# Varying a nanobody against a TerB family protein

A lone tryptophan sits on a helix of the target, a TerB family tellurite resistance protein from Sphingobacteriaceae. It shares the binding site with helical isoleucines, several charged residues and an acidic loop.

Target sequence: MLKRDSLTAQMQQLSHTLAKVKRLIIEDHEPKALEEVIYTLEHYYGTSQKALVAISTDVFMDQIREQAYKAEELNMLAAFLDELAGLNDDEETRKNLWAKVIALYDFIEEEFQTLSFDHIARRNILVRALGME

Starting nanobody: QLQLVESGGGLVQAGGSMRLSCAASGTISRVTVGWHRQAPGKQRELVAKIFGTSTDYDDSVKGRFTISRDNTKNTVYLQMNSLKVEDTAVYYCAAIRYSAGYHEYWGQGTQVTVSS

Folding the sequences together gives this model.
């Protein structure tokens, strides 16, 4: 429905939306930030928080492998899941989503042989928050 | 951005009780809020933290201290009972937001002095 002619244009739109989400959070407009995240997950990725928390990280990654996403798409998915987790007020939901973010980072690194300093830094923060050290 | 102001500290006799308050300038429902303390000559240590309904306590205060929050007032409380001289410290409120990056916010601290 809101798809563009090219992957580059779509990823640029998602990157702009992510920047807007982060700004809204910093400005304490969290309900609007959440709306943007939910819309993006539903309309680009065909998923929701309810669907995500209902499955294990292993099942989630099986679904990811079946979708044949490009690295850029997975990078943006991880970023939006990370913001969704941070917009939750339930610890178990937050941990469930963060585990999926970490799994996506590991998958991107392995599958596409890419190293991201942003992913490494964020992974370290999330591992500490999860108590995995 | 998020500002934290502690209050409620002071002098109290051992065995007494005291409640600390941490007033936030904005929404705290989606941040982890914690109380830390620093005794003279010691490193700052986490005492208690709260996120949603999830709480966690340092072993030295379990059963004596209770952390709670009131989202309508954007305020977090630390109820301290059965106070010991060893609880004497500057108590700091801290908040961690994991969304839109990683952000730590600290108050200026409030002195708690427990006399024997």
């Amino acid at each position: 429905m809101l798809k563009r002619d090219s992957l580059t244009a779509q990823m640029q739109q998602l990157s702009h939306t992510l920047a807007k989400v982060k700004r809204l959070i910093i400005e304490d407009h969290e309900p609007k930030a959440l709306e943007e995240v939910i819309y993006t997950l539903e309309h680009y990725y065909g998923t929701s928080q309810k669907a995500l928390v209902a499955i294990s990280t292993d099942v989630f990654m099986d679904q990811i492998r079946e979708q044949a996403y490009k690295a850029e798409e997975l990078n943006m998915l991880a970023a939006f899941l990370d913001e969704l987790a941070g917009l939750n007020d339930d610890e178990e939901t937050r941990k469930n989503l963060w585990a999926k973010v970490i799994a996506l980072y590991d998958f991107i690194e392995e599958e596409f042989q890419t190293l991201s300093f942003d992913h490494i830094a964020r992974r370290n923060i999330l591992v500490r928050a999860l108590g995995m050290e | 951005q998020l500002q934290l102001v502690e209050s409620g500290g002071g002098l109290v006799q051992a065995g007494g009780s005291m409640r600390l308050s941490c007033a936030a300038s904005g929404t705290i429902s989606r941040v982890t809020v914690g109380w830390h303390r620093q005794a003279p000559g010691k490193q700052r240590e986490l005492v208690a933290k709260i996120f949603g309904t999830s709480t966690d306590y340092d072993d030295s205060v379990k059963g004596r201290f209770t952390i709670s929050r009131d989202n309508t007032k954007n305020t977090v409380y630390l109820q301290m009972n059965s106070l010991k001289v060893e609880d004497t410290a500057v108590y700091y409120c801290a908040a961690i937001r994991y969304s839109a990056g990683y952000h730590e916010y600290w108050g200026q601290g409030t002195q708690v002095t427990v006399s024997s």

All structures and outcomes here come from computation, and none is an experimental measurement. Numbering runs sequentially along each chain, without an antibody scheme.

In the starting model, the binder's CDR3 loop places Tyr98 against that tryptophan, Trp98, while Arg30 in CDR1 and Phe51 in CDR2 meet the acidic loop. Every mutation is in the binder, and each variant is built from and compared with the reference, the best design so far.

## Variant 1

What does Ser29→Arg/Arg30→His/Ser99→Leu do to the starting design?

Prediction: The modelled interface deteriorates, so the start remains the reference. Arg29 gains a salt bridge to target Asp89, but His30 replaces the bridge to target Glu30 with hydrogen bonding. Leu99 reaches target Leu87 while neighbouring binder Ala100 loses target Lys22 and Ile26, suggesting that the extra bulk displaces CDR3.

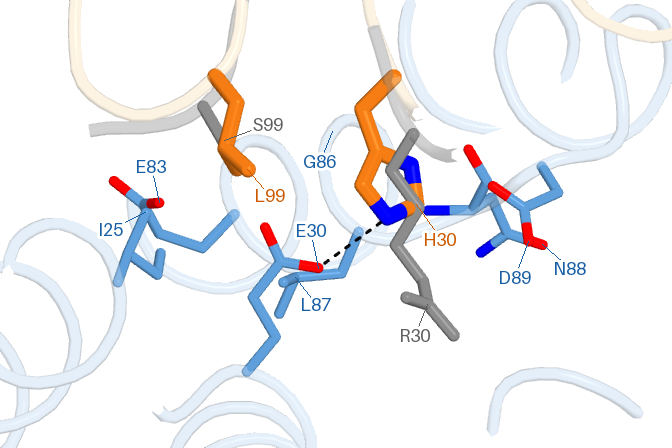
Arg30→His and Ser99→Leu are shown with old side chains gray, new ones orange and target residues, including Ile25, Glu30 and Leu87, blue. Only one of the repeated predictions is pictured each time, with dashes for its possible hydrogen bonds; the text follows the consensus of the predictions, so the two can differ.

## Variant 2

How does Arg30→Tyr/Arg97→Lys/Tyr98→Val fare?

Prediction: The modelled interface holds about level, and the reference stays. Tyr30 gives up the salt bridge to target Glu30, and Val98 keeps target Trp98 but loses Ile125 and Ala129. Lys97 forms salt bridges with target Asp28 and Glu30, which may offset those losses.

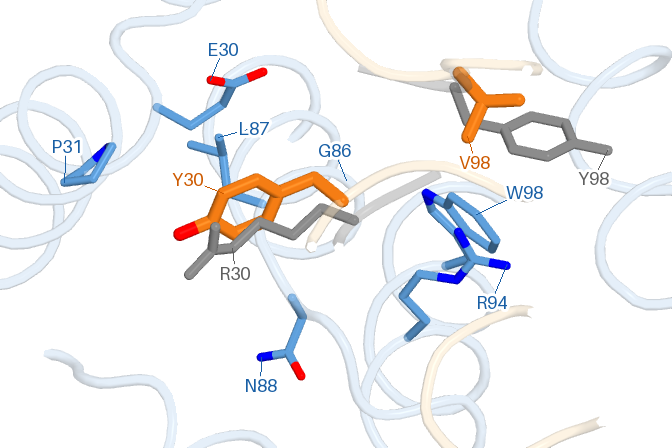
Arg30→Tyr and Tyr98→Val appear with target Glu30, Leu87 and Trp98.

## Variant 3

What follows from Arg30→Tyr/Ser99→Thr/Gly101→Ser?

Prediction: The modelled interface deteriorates sharply, leaving no reliable pose. Tyr30 was compatible with docking in variant 2, so suspicion falls on CDR3. There, Ser99 lay against target Ile25 and Gly86, and Gly101 made a backbone hydrogen bond to target Arg122, both perhaps in tight quarters.

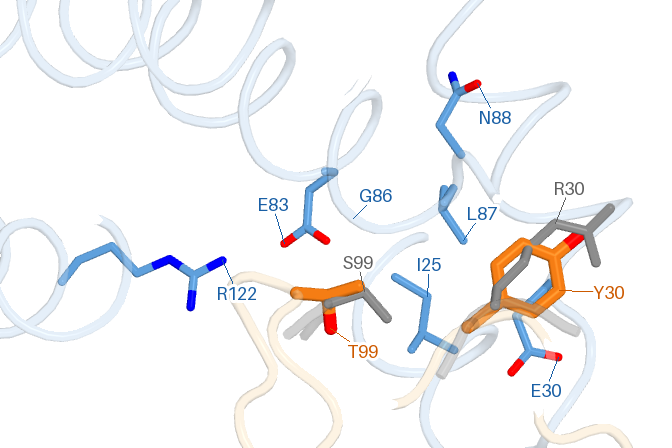
Arg30→Tyr and Ser99→Thr are drawn with target Ile25, Glu30 and Gly86.

## Variant 4

Where does Val31→Leu/Ile96→Glu/Ser99→Ala lead?

Prediction: A large deterioration of the modelled interface follows, and the binder cannot be placed with confidence. Neither Val31 nor Ile96 touched the target steadily, so lost contacts offer little explanation. A charge in place of hydrophobic Ile96 might disturb the shape of CDR3.

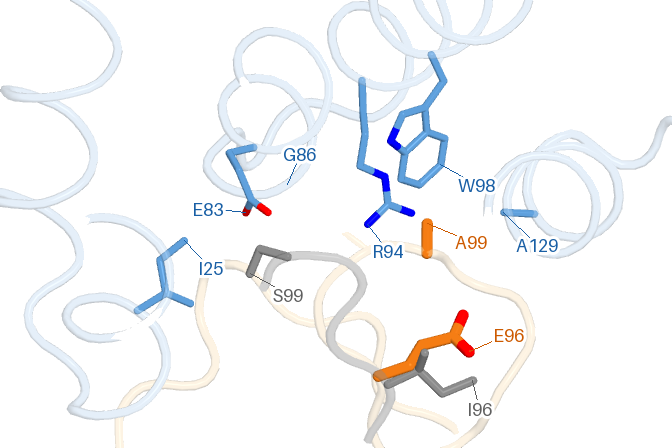
Ser99→Ala and Ile96→Glu are overlaid on the reference pose with target Ile25, Gly86, Arg94 and Trp98.

## Variant 5

What if all three loops change, through Thr27→Pro/Phe51→His/Arg97→Thr?

Prediction: The modelled interface deteriorates severely, with no dependable docking. Phe51 had rested against target Asp89, Glu91 and Arg94, and Arg97 against target Ile25. More polar histidine and shorter threonine may pack less well, and proline may constrain CDR1, but these effects cannot be separated.

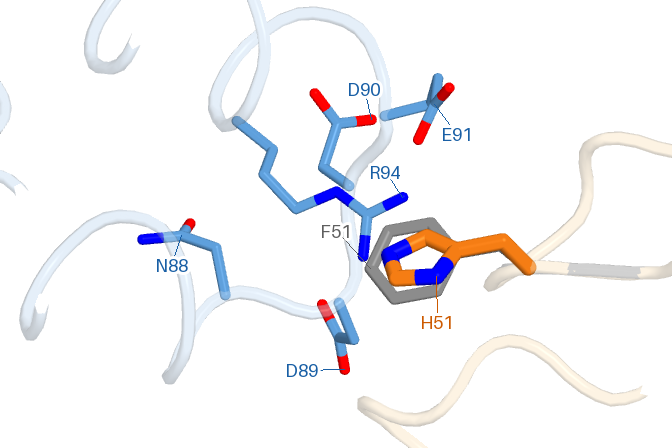
Phe51→His is laid onto the reference pose beside target Asp89, Glu91 and Arg94.

## Variant 6

How does the site respond to Ser54→Ile/Ala100→Pro?

Prediction: The modelled interface deteriorates greatly, and no trustworthy pose emerges. Ser54 only grazed target Glu91, whereas Ala100 nestled against target Lys22, Ile25 and Ile26 and hydrogen-bonded through its backbone to Glu83. Proline lacks a backbone amide hydrogen, making it the likelier cause.

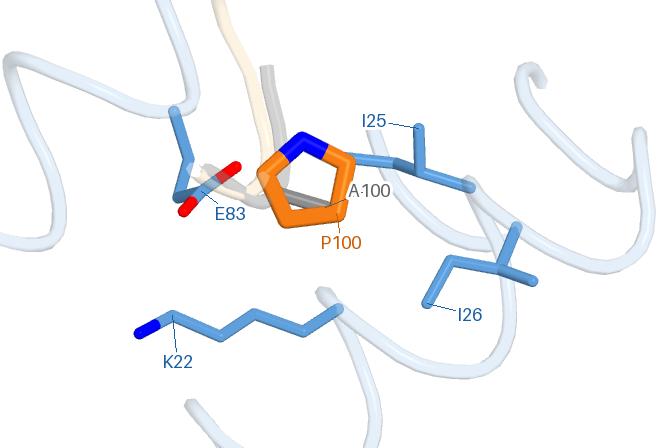
Ala100→Pro is shown among target Lys22, Ile25, Ile26 and Glu83.

## Variant 7

What comes of Ser99→Arg/Ala100→Val?

Prediction: The modelled interface deteriorates steeply, and the binder's placement is uncertain. Both original residues were small and lay against target Ile25. A long arginine beside a branched valine may not fit there.

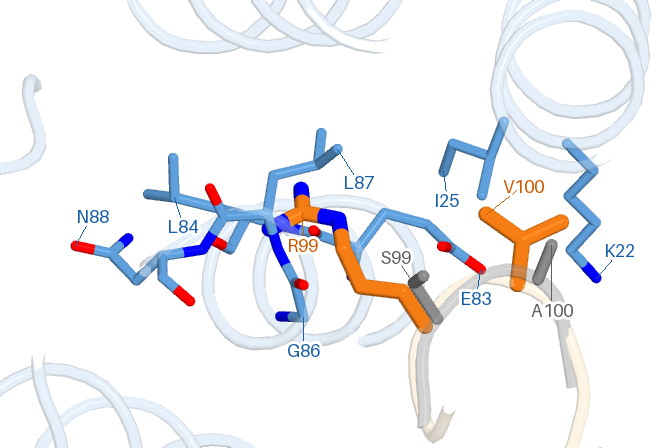
Ser99→Arg and Ala100→Val are superimposed on the reference pose near target Lys22, Ile25 and Gly86.

## Variant 8

What is the effect of Thr32→Asp/Tyr98→Leu?

Prediction: The modelled interface improves, and this variant becomes the reference. Where Thr32 merely brushed target Arg94, the negative Asp32 forms a salt bridge. Leu98 retains target Trp98 and the backbone hydrogen bond to Arg122 but loses Ile125 and Ala129. The new charge pair plausibly drives the gain, though it is not tested alone.

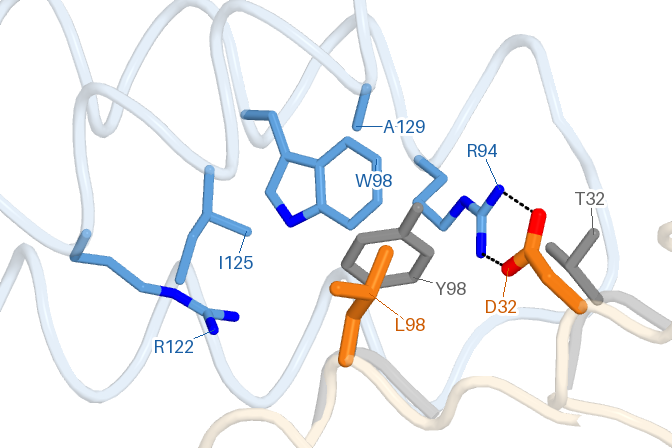
Tyr98→Leu and Thr32→Asp appear with target Arg94, Trp98 and Ile125.

## Variant 9

How does Ile96→Glu/Leu98→Tyr/His103→Tyr compare with the new reference?

Prediction: The modelled interface deteriorates heavily, without a credible pose. Tyr98 docked in the starting design, and neither Ile96 nor His103 had a steady target contact. Glu96 also featured in variant 4, hinting at an indirect effect on the loop.

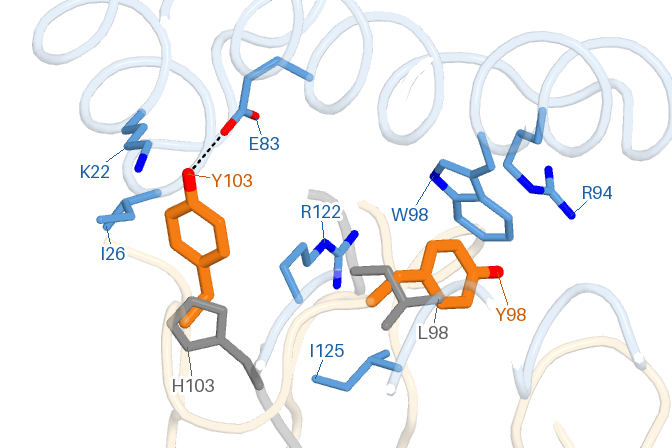
Leu98→Tyr and His103→Tyr are drawn with target Lys22, Trp98 and Arg122.

## Variant 10

What happens with Asp32→Tyr/Phe51→Met/Ala100→Leu?

Prediction: The modelled interface deteriorates markedly, and the binder shifts. Tyr32 trades the salt bridge to target Arg94 for contact with Leu130, while Met51 loses target Asp89 and Glu91. Leu100 keeps alanine's packing partners but loses the backbone hydrogen bond to target Glu83, perhaps because its bulk pushes the loop away.

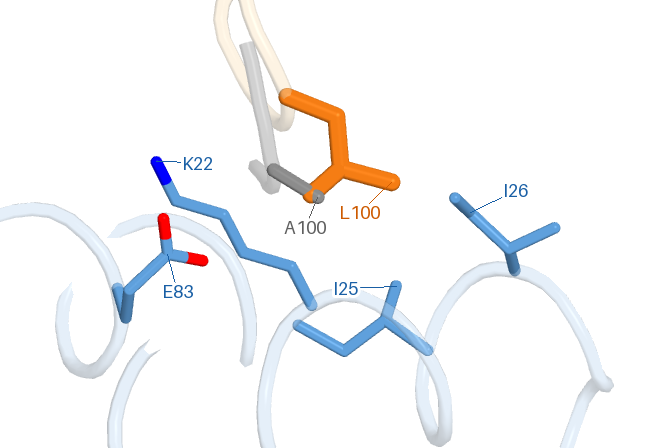
Ala100→Leu is pictured with target Lys22, Ile25, Ile26 and Glu83.

## Variant 11

What does Phe51→Arg/Ser99→Ile/Gly101→Glu bring?

Prediction: The modelled interface deteriorates drastically, and no pose is convincing. The charges look complementary, since Phe51 faced the target's acidic loop and Gly101 its Arg122. However, losing an aromatic ring and enlarging two small CDR3 residues may cost more than charge pairing returns.

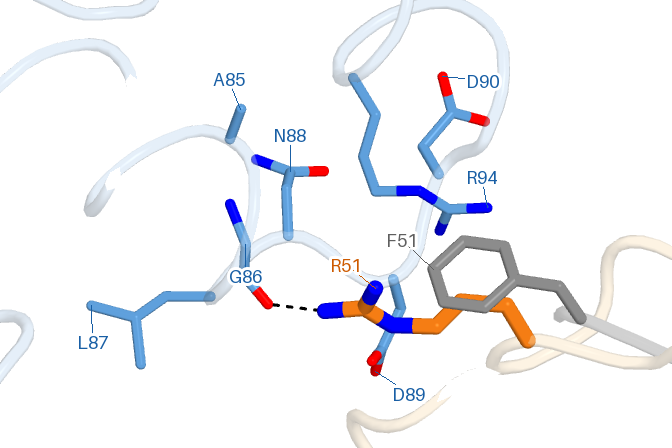
Phe51→Arg is shown with target Asp89, Asp90 and Arg94.

## Variant 12

Where does Ser29→Ile/Arg30→His/Leu98→Tyr take the design?

Prediction: The modelled interface improves greatly, making this the reference. Tyr98 regains target Ile125 and Ala129, now with binder Asp32 in place. His30 exchanges the salt bridge to target Glu30 for a hydrogen bond and packing, while Ile29, like serine, only skims target Asp89. Binder Phe51 and Arg97 add contacts with target Asp90 and Ile25 respectively, although Asp32 nears the like-charged target Glu91. Broader packing probably explains the gain.

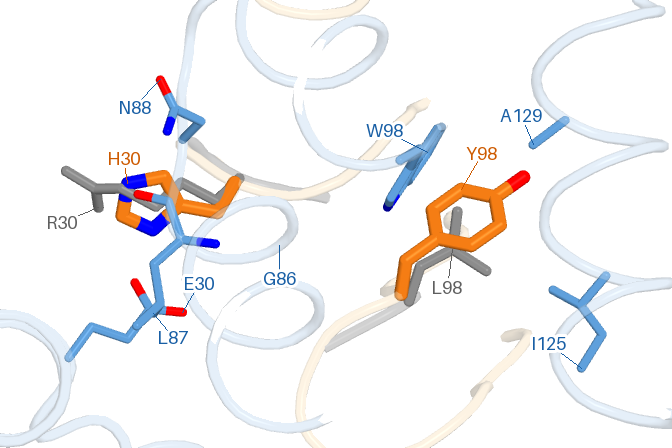
Arg30→His and Leu98→Tyr appear with target Glu30, Leu87, Trp98, Ile125 and Ala129.

## Variant 13

How does His30→Arg/Ser99→Leu/His103→Arg perform?

Prediction: A severe deterioration leaves the modelled interface without a reliable pose. Arg30 has docked before, and His103 had no stable target contact. Leu99 may crowd target Ile25 and Gly86, where serine fitted, though the other mutations could contribute.

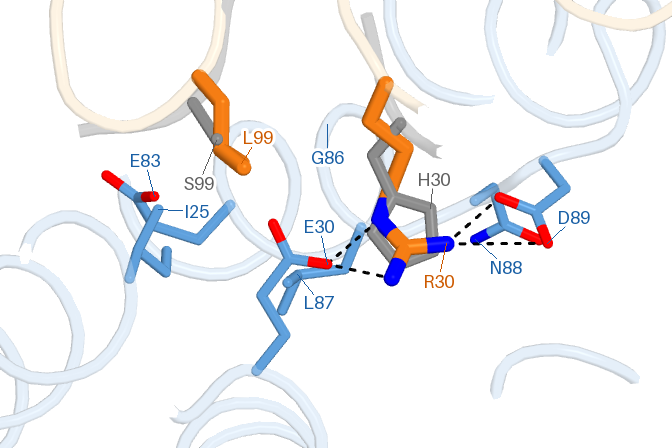
His30→Arg and Ser99→Leu are drawn with target Ile25, Glu30 and Gly86.

## Variant 14

What about His30→Arg/Ser99→Ala?

Prediction: The modelled interface deteriorates. Arg30 recovers its salt bridge to target Glu30 but lacks histidine's packing there, and Ala99 keeps serine's contacts with target Ile25 and Gly86. These modest differences do not clearly explain the result.

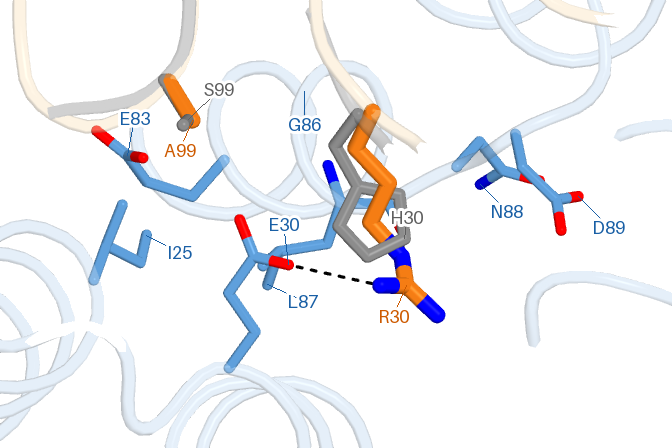
His30→Arg and Ser99→Ala are shown beside target Ile25, Glu30 and Leu87.

## Variant 15

What results from His30→Asn/Asp32→Gln?

Prediction: The modelled interface deteriorates, so variant 12 remains the reference. Asn30 still hydrogen-bonds to target Glu30, but neutral Gln32 loses the salt bridge to target Arg94, and binder Phe51 loses target Asp89, Asp90 and Glu91. New links from binder Ser54 to target Glu91 and binder Arg69 to target Asp89 apparently do not compensate.

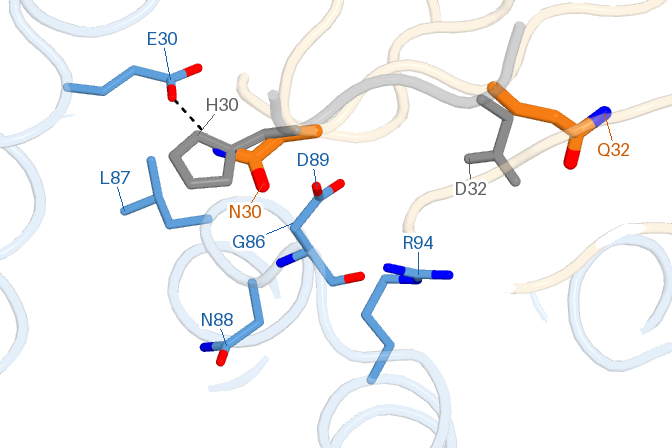
His30→Asn and Asp32→Gln appear with target Glu30, Asp89 and Arg94.

## Variant 16

How does Ile29→Arg/His30→Thr/Ser99→Ala turn out?

Prediction: The modelled interface improves, and all three mutations are kept. Arg29 turns a glancing contact with target Asp89 into a salt bridge. The smaller Thr30 lets go of target Asn88 and Asp89 but keeps the hydrogen bond to Glu30, and Ala99 packs as serine did. Binder Thr27 settles against target Asp28 and Glu30, and binder Asp32 no longer sits close to target Glu91. The gain seems to arise in CDR1, though no mutation is isolated.

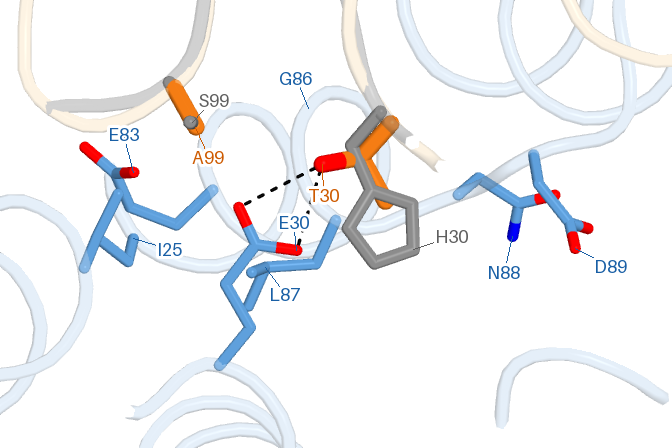
His30→Thr and Ser99→Ala are pictured with target Ile25, Glu30, Gly86 and Leu87.

## The resulting design

Variant 16 is the best overall, with a confidently modelled interface that improves greatly on the start. It carries Ser29→Arg/Arg30→Thr/Thr32→Asp/Ser99→Ala.

Final sequence: QLQLVESGGGLVQAGGSMRLSCAASGTIRTVDVGWHRQAPGKQRELVAKIFGTSTDYDDSVKGRFTISRDNTKNTVYLQMNSLKVEDTAVYYCAAIRYAAGYHEYWGQGTQVTVSS

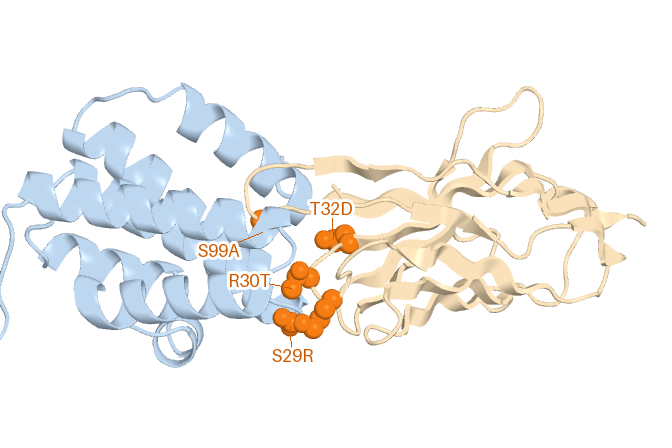
The whole final complex shows the target in pale blue and the binder in pale orange, with side chains that differ from the start as orange spheres.

## What this target wants

In CDR3, the predictions favor tyrosine at binder position 98, spanning target Trp98, Ile125 and Ala129, although smaller hydrophobic residues are tolerated. Next come small residues: serine or alanine at 99, alanine at 100 and glycine at 101. This stretch lies against target Ile25 and makes backbone hydrogen bonds to Glu83 and Arg122, while binder Tyr102 adds packing on target Ile125.

In the other loops, the predictions favor aspartate at 32 for target Arg94, arginine at 29 for target Asp89, and histidine or threonine at 30 to hydrogen-bond and pack with target Glu30. Binder Phe51 supplies a broad face along the acidic loop.

They disfavor larger side chains at binder positions 99 to 101, proline at 100, glutamate at 96 and replacement of Phe51. Because every variant combines mutations, each of these preferences remains an inference.